The starting design was a 92-residue minibinder that laid two helices along a largely helical target, the flagellar basal-body/hook protein C-terminal domain-containing protein from Gammaproteobacteria.

Target sequence: MTVSPIASGIQAFMAAQQKLNVSAEKIAGATLSEGAGAVVEPLIDLRIAEQQAKAAARVIETENATIGSLLDIEV

Starting design: NELKKTLKEAFDIAERFEDLYDDIYDGVIKKYGDVADDIEDLIENGEKVSEKDLEKAKKYIDIAEAFKPAKESTSRIADKLEEAIDIVDKHH

A model of the two together, with the target as the first chain:
């Protein structure tokens, strides 16, 4: 079963969004009950999620420019 | 305060994530949906559509549908962080 490169980029972007969601919920849940120290790790996770999303976006754009041109023209 | 500053940084990250999603959708994903729509229009008009074009349309619909949940998640991320900011403001 071959996964297309653009589908892999989409999967990676979705994983990054899931990480952002989990981290955002941790920040919201930790605000008053756990104090400012409890949101440092989720904030680091948010920063990582953004980097992962940027990497996935670059994969999607690169794959689209290369594969989309080949697939659309050749088929 | 430090908590509010962290929440604002988190909100800024979520906003940049939304912008990135919109760029991908508009620049790439929408194109696949448009091709699929064109093929569906041919079918509705009674035009003959090759098996290659039908497979292409199905593949492109699958790509567009796979990205759809990410659009909803982007909006939810910003809403959750905004709610957290509101809680901190009320508590202060």

All structures and outcomes here were computed, and none was confirmed by experiment. Target residues are labelled as such, and all others are the binder's.

Helix 1 presented a hydrophobic stripe from Leu3 through Ile13, Phe17, Leu20 and Ile24 to Val28, much of it gathered around target Phe13. Alongside, Glu9 and Arg16 formed salt bridges with target Arg47 and Glu50, respectively. On helix 2, Phe67 also met target Phe13, Thr74 hydrogen-bonded to target Gln17, and Lys80 paired with target Glu25. This design was the first running best.

## Variant 1

The Leu3Met/Ile13Phe/Arg16Lys/Phe17Leu variant was predicted to be a far weaker binder than the start. Phe17 had nestled among target Phe13, Leu20 and Ala53, while Ile13 and Arg16 had both met target Glu50. Moving aromatic bulk one helical turn may have spoiled that fit, but the variant could not be placed reliably, so its contacts were unknown.

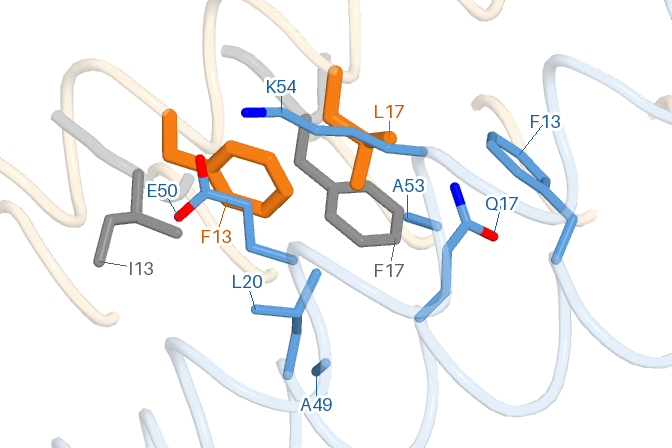
Phe17Leu and Ile13Phe near target Phe13, Leu20 and Glu50, with old side chains gray, new ones orange and target residues blue. Each close-up shows one of several predicted models, with close polar atoms joined by dashes; the discussion ignores those that don't recur across predictions.

## Variant 2

By the model's reckoning, Ala10Ile/Leu20Glu/Tyr32Arg/Ala66Leu bound far more weakly than the start. No dependable binding arrangement emerged. Leu20 had rested on target Phe13, Ala53, Lys54 and Ala57, a mostly nonpolar patch where burying a carboxylate would probably be costly. Enlarging Ala10 may have added crowding.

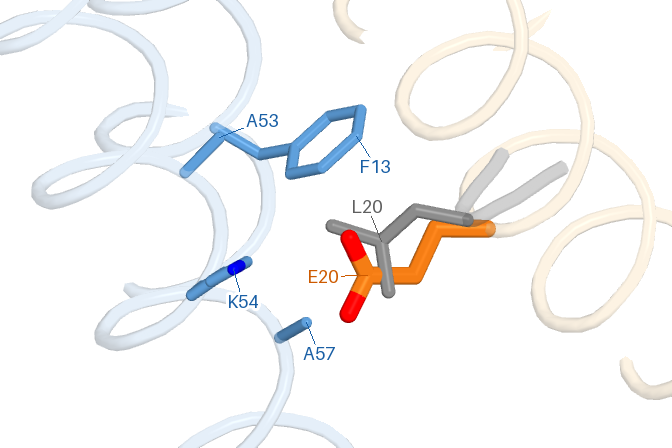
Leu20Glu beside target Phe13, Ala53, Lys54 and Ala57.

## Variant 3

The thing to know about Leu7Gln/Tyr21Met/Ile77Thr was that it strengthened the predicted interaction, making it the running best. Position 7 traded contact with target Thr31 for a hydrogen bond to the backbone of target Ile27. Where isoleucine had only leaned on target Asn21, Thr77 hydrogen-bonded to it, and Met21 stayed against target Phe13. Pairing polar groups may have helped, though no swap was tested alone.

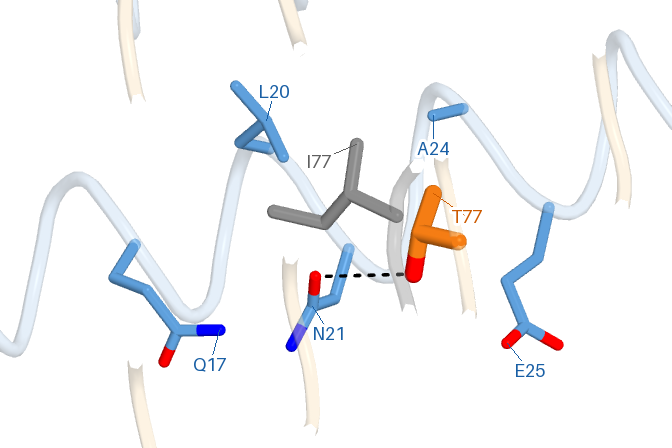
Ile77Thr beside target Asn21, Ala24 and Glu25.

## Variant 4

Variant Thr6Ile/Asp23Tyr/Lys31Arg/Phe67Trp was modelled as affinity-enhancing and was carried forward. Ile6 kept threonine's contacts with target Ile27, Val39 and Leu43 and added target Ala36, plausibly suiting this greasy patch better than a hydroxyl did. Tyr23 and Arg31 hydrogen-bonded to target Glu61 and Asn64, respectively, from previously idle positions. Trp67 held target Phe13 and Met14 but left target Ile10.

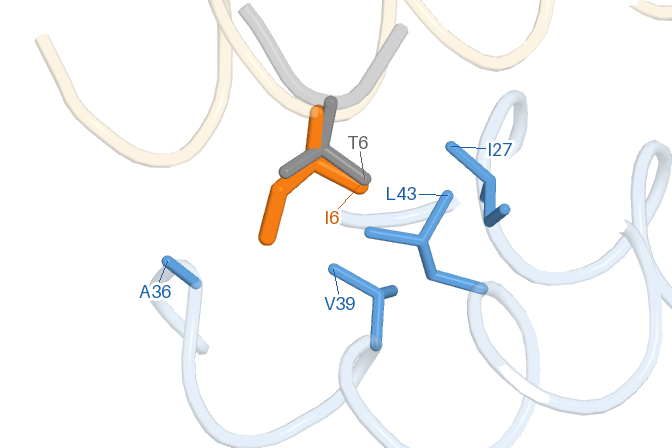
Thr6Ile among target Ile27, Ala36, Val39 and Leu43.

## Variant 5

The Asn1Trp/Tyr32Leu change did not appreciably alter the computed affinity and was not kept. Trp1 found no lasting partner. Leu32 gave up tyrosine's contact with target Ile6 and only grazed target Ile10 and Leu70, suggesting that the ring was dispensable.

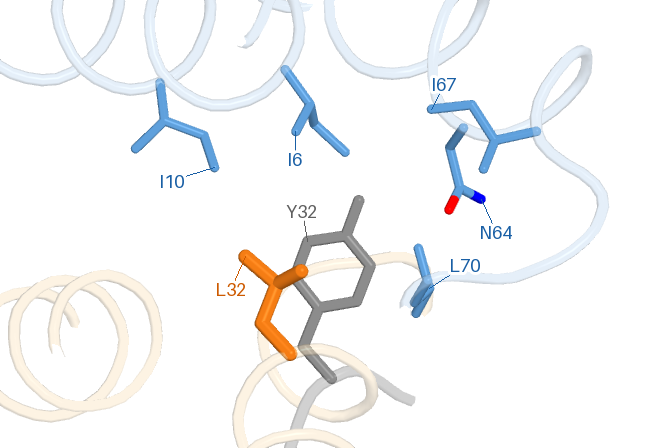
Tyr32Leu near target Ile6, Ile10 and Leu70.

## Variant 6

The Ile6Leu/Leu20Gln/Met21Asp/Arg31Lys variant was expected to be a weaker binder than the running best. Leu6 lost target Ile27, and Gln20 withdrew from target Ala53, Lys54 and Ala57. Asp21 put a charge against target Phe13, while Lys31 preserved the hydrogen bond to target Asn64. Poorer hydrophobic coverage was a likely cause.

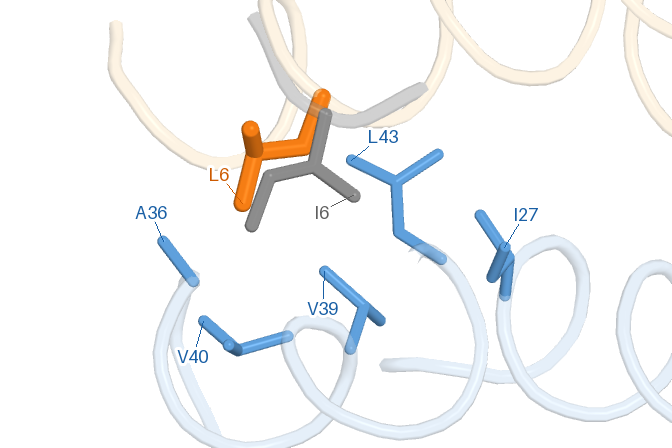
Ile6Leu near target Ile27, Ala36, Val39 and Leu43.

## Variant 7

As the model had it, Leu20Met/Lys56Arg/Ile63Leu/Leu81Phe bound less well than the running best. Met20 lost leucine's contact with target Ala57, and Ile6 and Gln7 stopped packing against target Ile27. These losses may have outweighed the new reach of Leu63 to target Ala7 and of Phe81 to target Ala24. Position 56 remained unengaged.

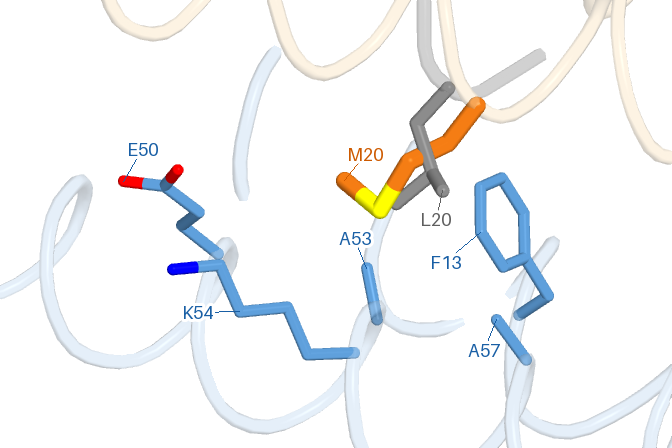
Leu20Met beside target Phe13, Ala53, Lys54 and Ala57.

## Variant 8

The point about Ile6Val/Lys52Ala was that it left the predicted interaction about the same, so the running best stood. Val6 missed target Ala36 but still covered target Ile27, Val39 and Leu43, so a smaller beta-branched hydrophobe seemed sufficient. Position 52 had no stable contact before or after.

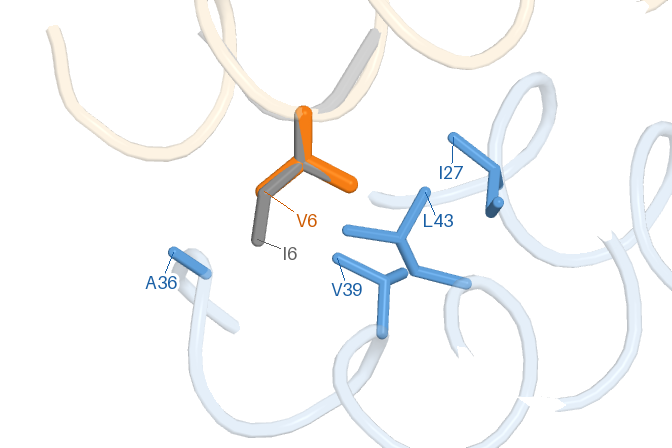
Ile6Val among target Ile27, Ala36, Val39 and Leu43.

## Variant 9

Variant Glu2Pro/Gln7His/Thr74Asp was computed to be affinity-lowering and was dropped. His7 retained the bond to the backbone of target Ile27, and Pro2, like glutamate, only brushed target Ala36. Asp74 lost threonine's hydrogen bond to target Gln17, and nearby Ala70 and Thr77 shed some packing. An unpaired charge at position 74 may have unsettled this stretch.

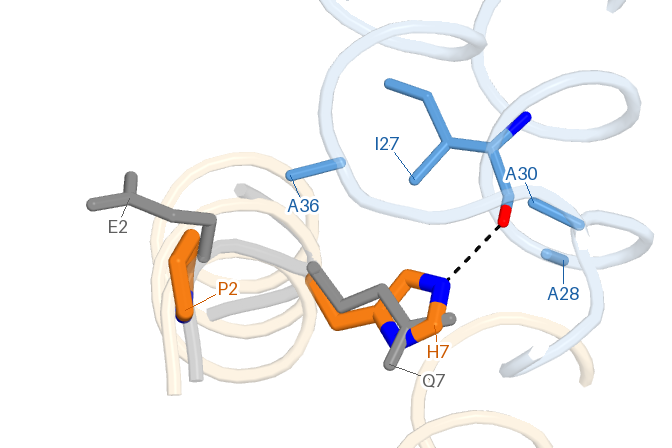
Gln7His and Glu2Pro near target Ile27 and Ala36.

## Variant 10

The Ala10Val/Val28Ala/Ile63Lys change greatly decreased the predicted affinity relative to the running best. Position 10 shifted from target Ile27 to target Leu46, Ala28 fell short of target Ile60, and Lys63 brought a charged side chain to target Ile10. Crowding, a packing gap and misplaced charge could each have contributed.

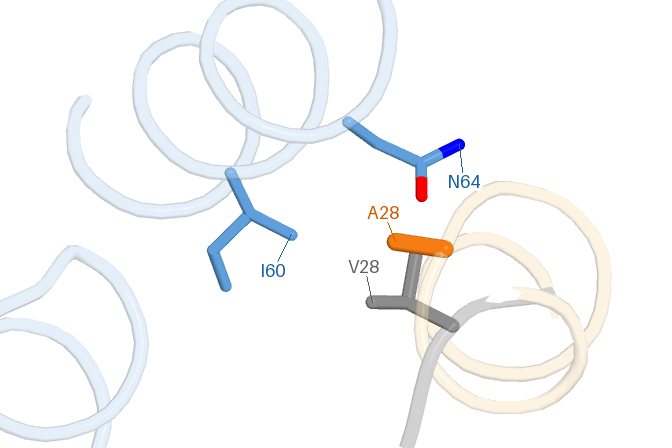
Val28Ala beside target Ile60 and Asn64.

## Variant 11

The Glu2Leu/Gly27Asn/Tyr32Met/Thr74Leu variant was predicted to be a stronger binder and became the running best. Leu2 settled onto target Ala36, Asn27 made a backbone hydrogen bond to target Asn64, and Met32 exchanged target Ile6 for target Ile10 and Ile67. Added nonpolar contact at both ends of the stripe may have helped. Leu74 gave up the hydrogen bond to target Gln17, which therefore appeared nonessential.

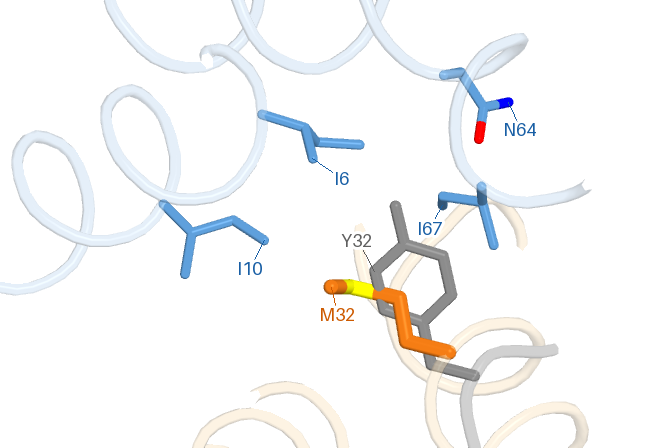
Tyr32Met near target Ile6, Ile10 and Ile67.

## Variant 12

By the model's reckoning, Leu3Lys/Tyr23His/Ile24Glu/Ala70Thr was a much weaker binder than the running best. Its placement on the target was uncertain. Leu3 had covered target Leu32 and Ala36, and Ile24 had covered target Phe13, Ala57 and Ile60. Neither patch offered a countercharge, which probably made lysine and glutamate poor matches.

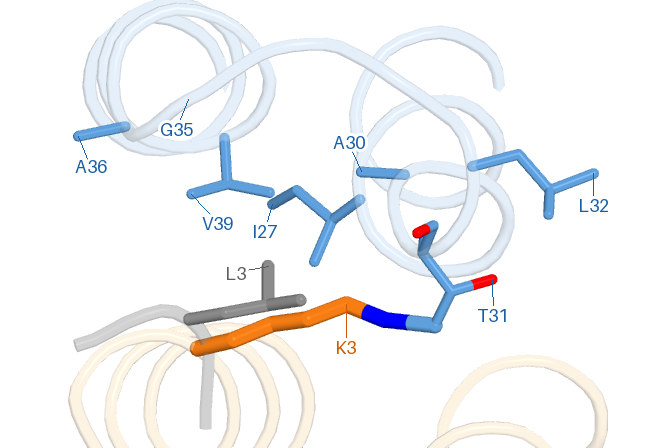
Leu3Lys near target Thr31, Leu32 and Ala36.

## Variant 13

The main finding for Leu3Ala/Glu9Leu/Arg31Trp/Glu55Leu was that it sharply weakened the modelled interaction, and it was discarded. Ala3 no longer reached target Leu32 or Ala36, Leu9 could not form the salt bridge to target Arg47, and Trp31 lost arginine's hold on target Asn64 and Ile67. Position 55 stayed out of contact, so the damage probably came from loosening helix 1 at several points.

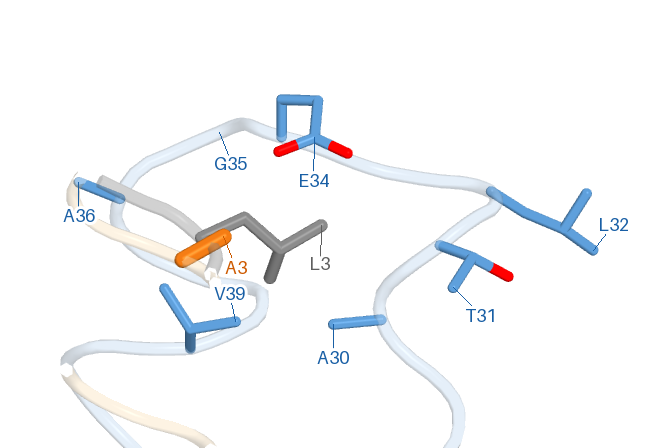
Leu3Ala near target Leu32, Ala36 and Val39.

## Variant 14

Variant Gln7Leu/Tyr23Asp was modelled as roughly affinity-preserving and was not adopted. Restoring these starting residues removed the hydrogen bond to the backbone of target Ile27 and the packing against target Glu61. Although both swaps being undone had arrived in improved variants, neither seemed important in this background.

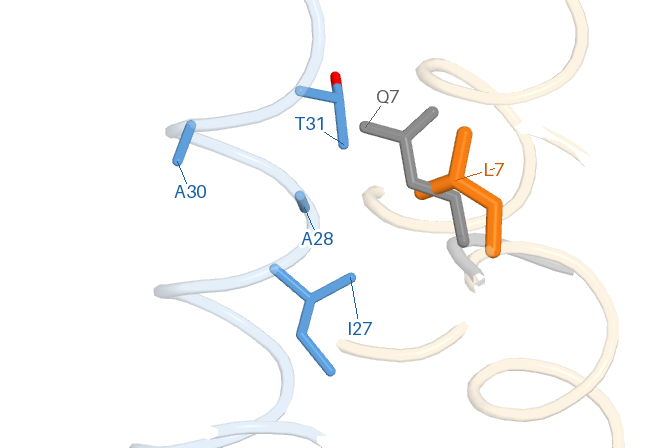
Gln7Leu beside target Ile27 and Thr31.

## Variant 15

The Asp53Ser/Lys56Gln/Ile61Tyr/His92Asn change left the expected affinity essentially unaltered, and the running best stayed. Ser53 drew back from target Leu70, while Gln56 touched it as lysine had. Positions 61 and 92 remained off the interface, consistent with a tolerant periphery.

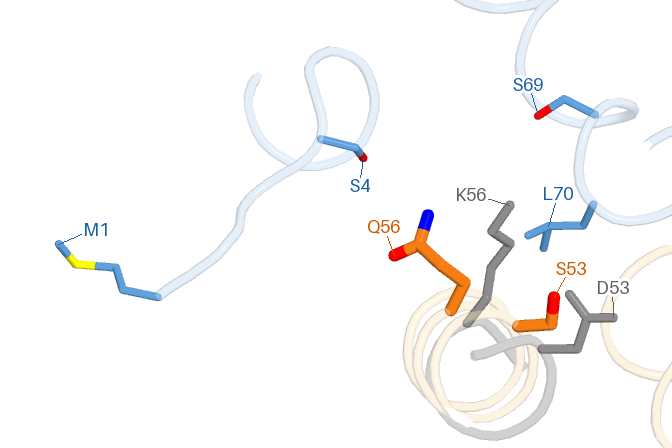
Lys56Gln and Asp53Ser near target Ser69 and Leu70.

## Variant 16

The Val28Met/Ile39Leu/Ala70Ser/Ser73Tyr variant was computed to be a weaker binder than the running best. Met28 kept target Ile60 and added target Ile6 and Ile67, but Leu39 lost target Leu70 and Ser70 lost target Met14. Position 73 switched its hydrogen bond from target Asn21 to target Glu25. The longer side chains found partners, but perhaps at the expense of a snug fit.

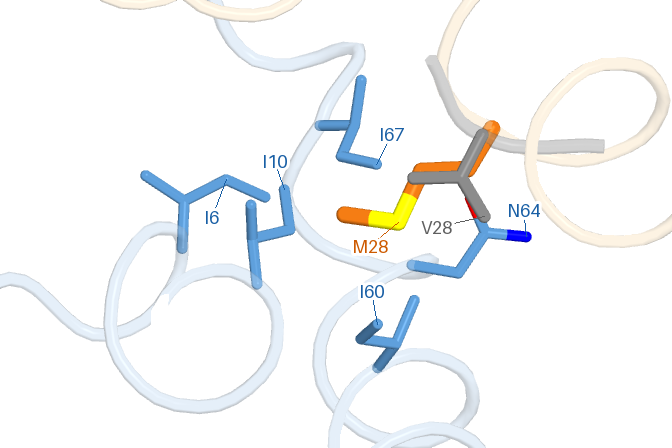
Val28Met among target Ile6, Ile60 and Ile67.

## Variant 17

In the model's estimate, Gln7Leu/Arg31Lys/His91Asn bound about as well as the running best, which was retained. Leu7 moved from target Ile27 to target Thr31, and position 91 remained unengaged. Lys31 lost the bond to the backbone of target Asn64 but still bonded to its side chain and lay against target Ile67, apparently an adequate stand-in for arginine.

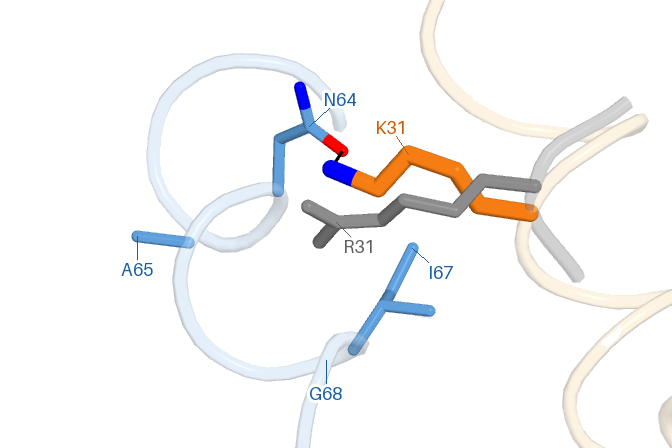
Arg31Lys beside target Asn64 and Ile67.

## Variant 18

The thing to know about Ala14Val/Lys71Arg was that it strengthened the predicted interaction, and both swaps were carried forward. Val14 skimmed target Leu20, as alanine had, and now target Ala24 too, while position 71 still had no regular partner. Elsewhere, Leu42 gained target Ile73 and Phe17 lost target Ala16. These contacts did not clearly explain the gain.

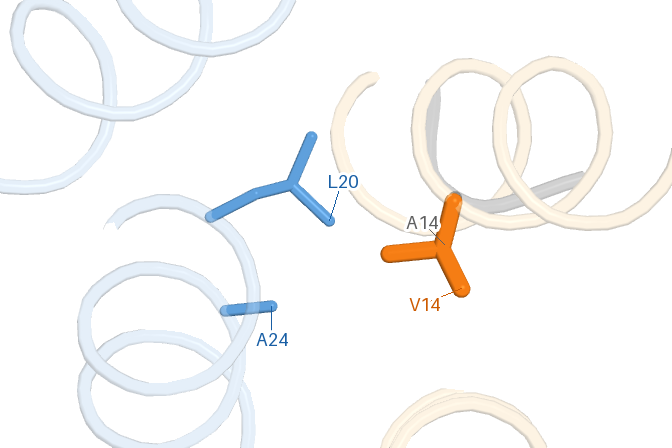
Ala14Val beside target Leu20 and Ala24.

## Variant 19

Variant Leu3Trp/Ala10Leu/Ile13Leu/Val35Leu was predicted to be strongly affinity-lowering and was rejected. Every new side chain touched more of the target, with Trp3 spreading between target Ala30 and Val39 and Leu10 adding target Ala24 and Leu46. However, Leu2 lost target Ala36, and Ile6 lost target Ile27 and Val39. The extra bulk may have pried these neighbours away.

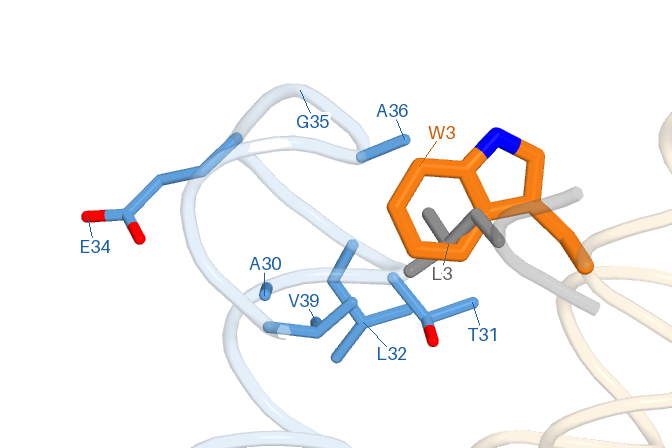
Leu3Trp near target Ala30, Thr31, Gly35, Ala36 and Val39.

## The final design

The overall best was variant 18, predicted to bind far better than the start. It combined the swaps of variants 3, 4, 11 and 18.

Final sequence: NLLKKIQKEAFDIVERFEDLMDYIYDNVIKRMGDVADDIEDLIENGEKVSEKDLEKAKKYIDIAEAWKPARESLSRTADKLEEAIDIVDKHH

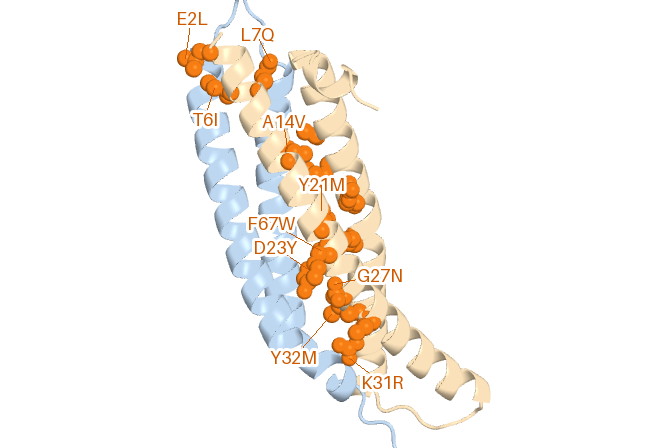
The final complex, with the target pale blue, the binder pale orange and side chains that differ from the start as orange spheres.

## What this target wants

The predictions favored a closely fitted hydrophobic stripe on helix 1, although grouped swaps left each position's role an inference. At its centre, Phe17, Leu20, Met21 and Ile24 surrounded target Phe13, with Val28 on target Ile60 and Ile13 on target Leu46. Near the N-terminus, the preference was for leucine at position 3, isoleucine or valine at 6, and alanine at 10.

Along the edges, the favored designs kept the salt bridges of Glu9, Arg16 and Lys80, and either arginine or lysine at position 31 served target Asn64. Helix 2 supplied an aromatic ring at 67, a small alanine at 70 against target Met14, and hydroxyls at 73 and 77 for target Asn21. Positions 7, 23 and 32 were more forgiving.

The predictions disfavored variants that put charge at positions 3, 20, 21, 24, 63 or 74. Every variant that replaced Leu3 or Ile13, or enlarged Ala10, fared far worse, and every one that replaced Leu20 or Val28 also lost ground, even when the new side chain was hydrophobic. At these positions, the predictions favored matching size and shape over adding bulk.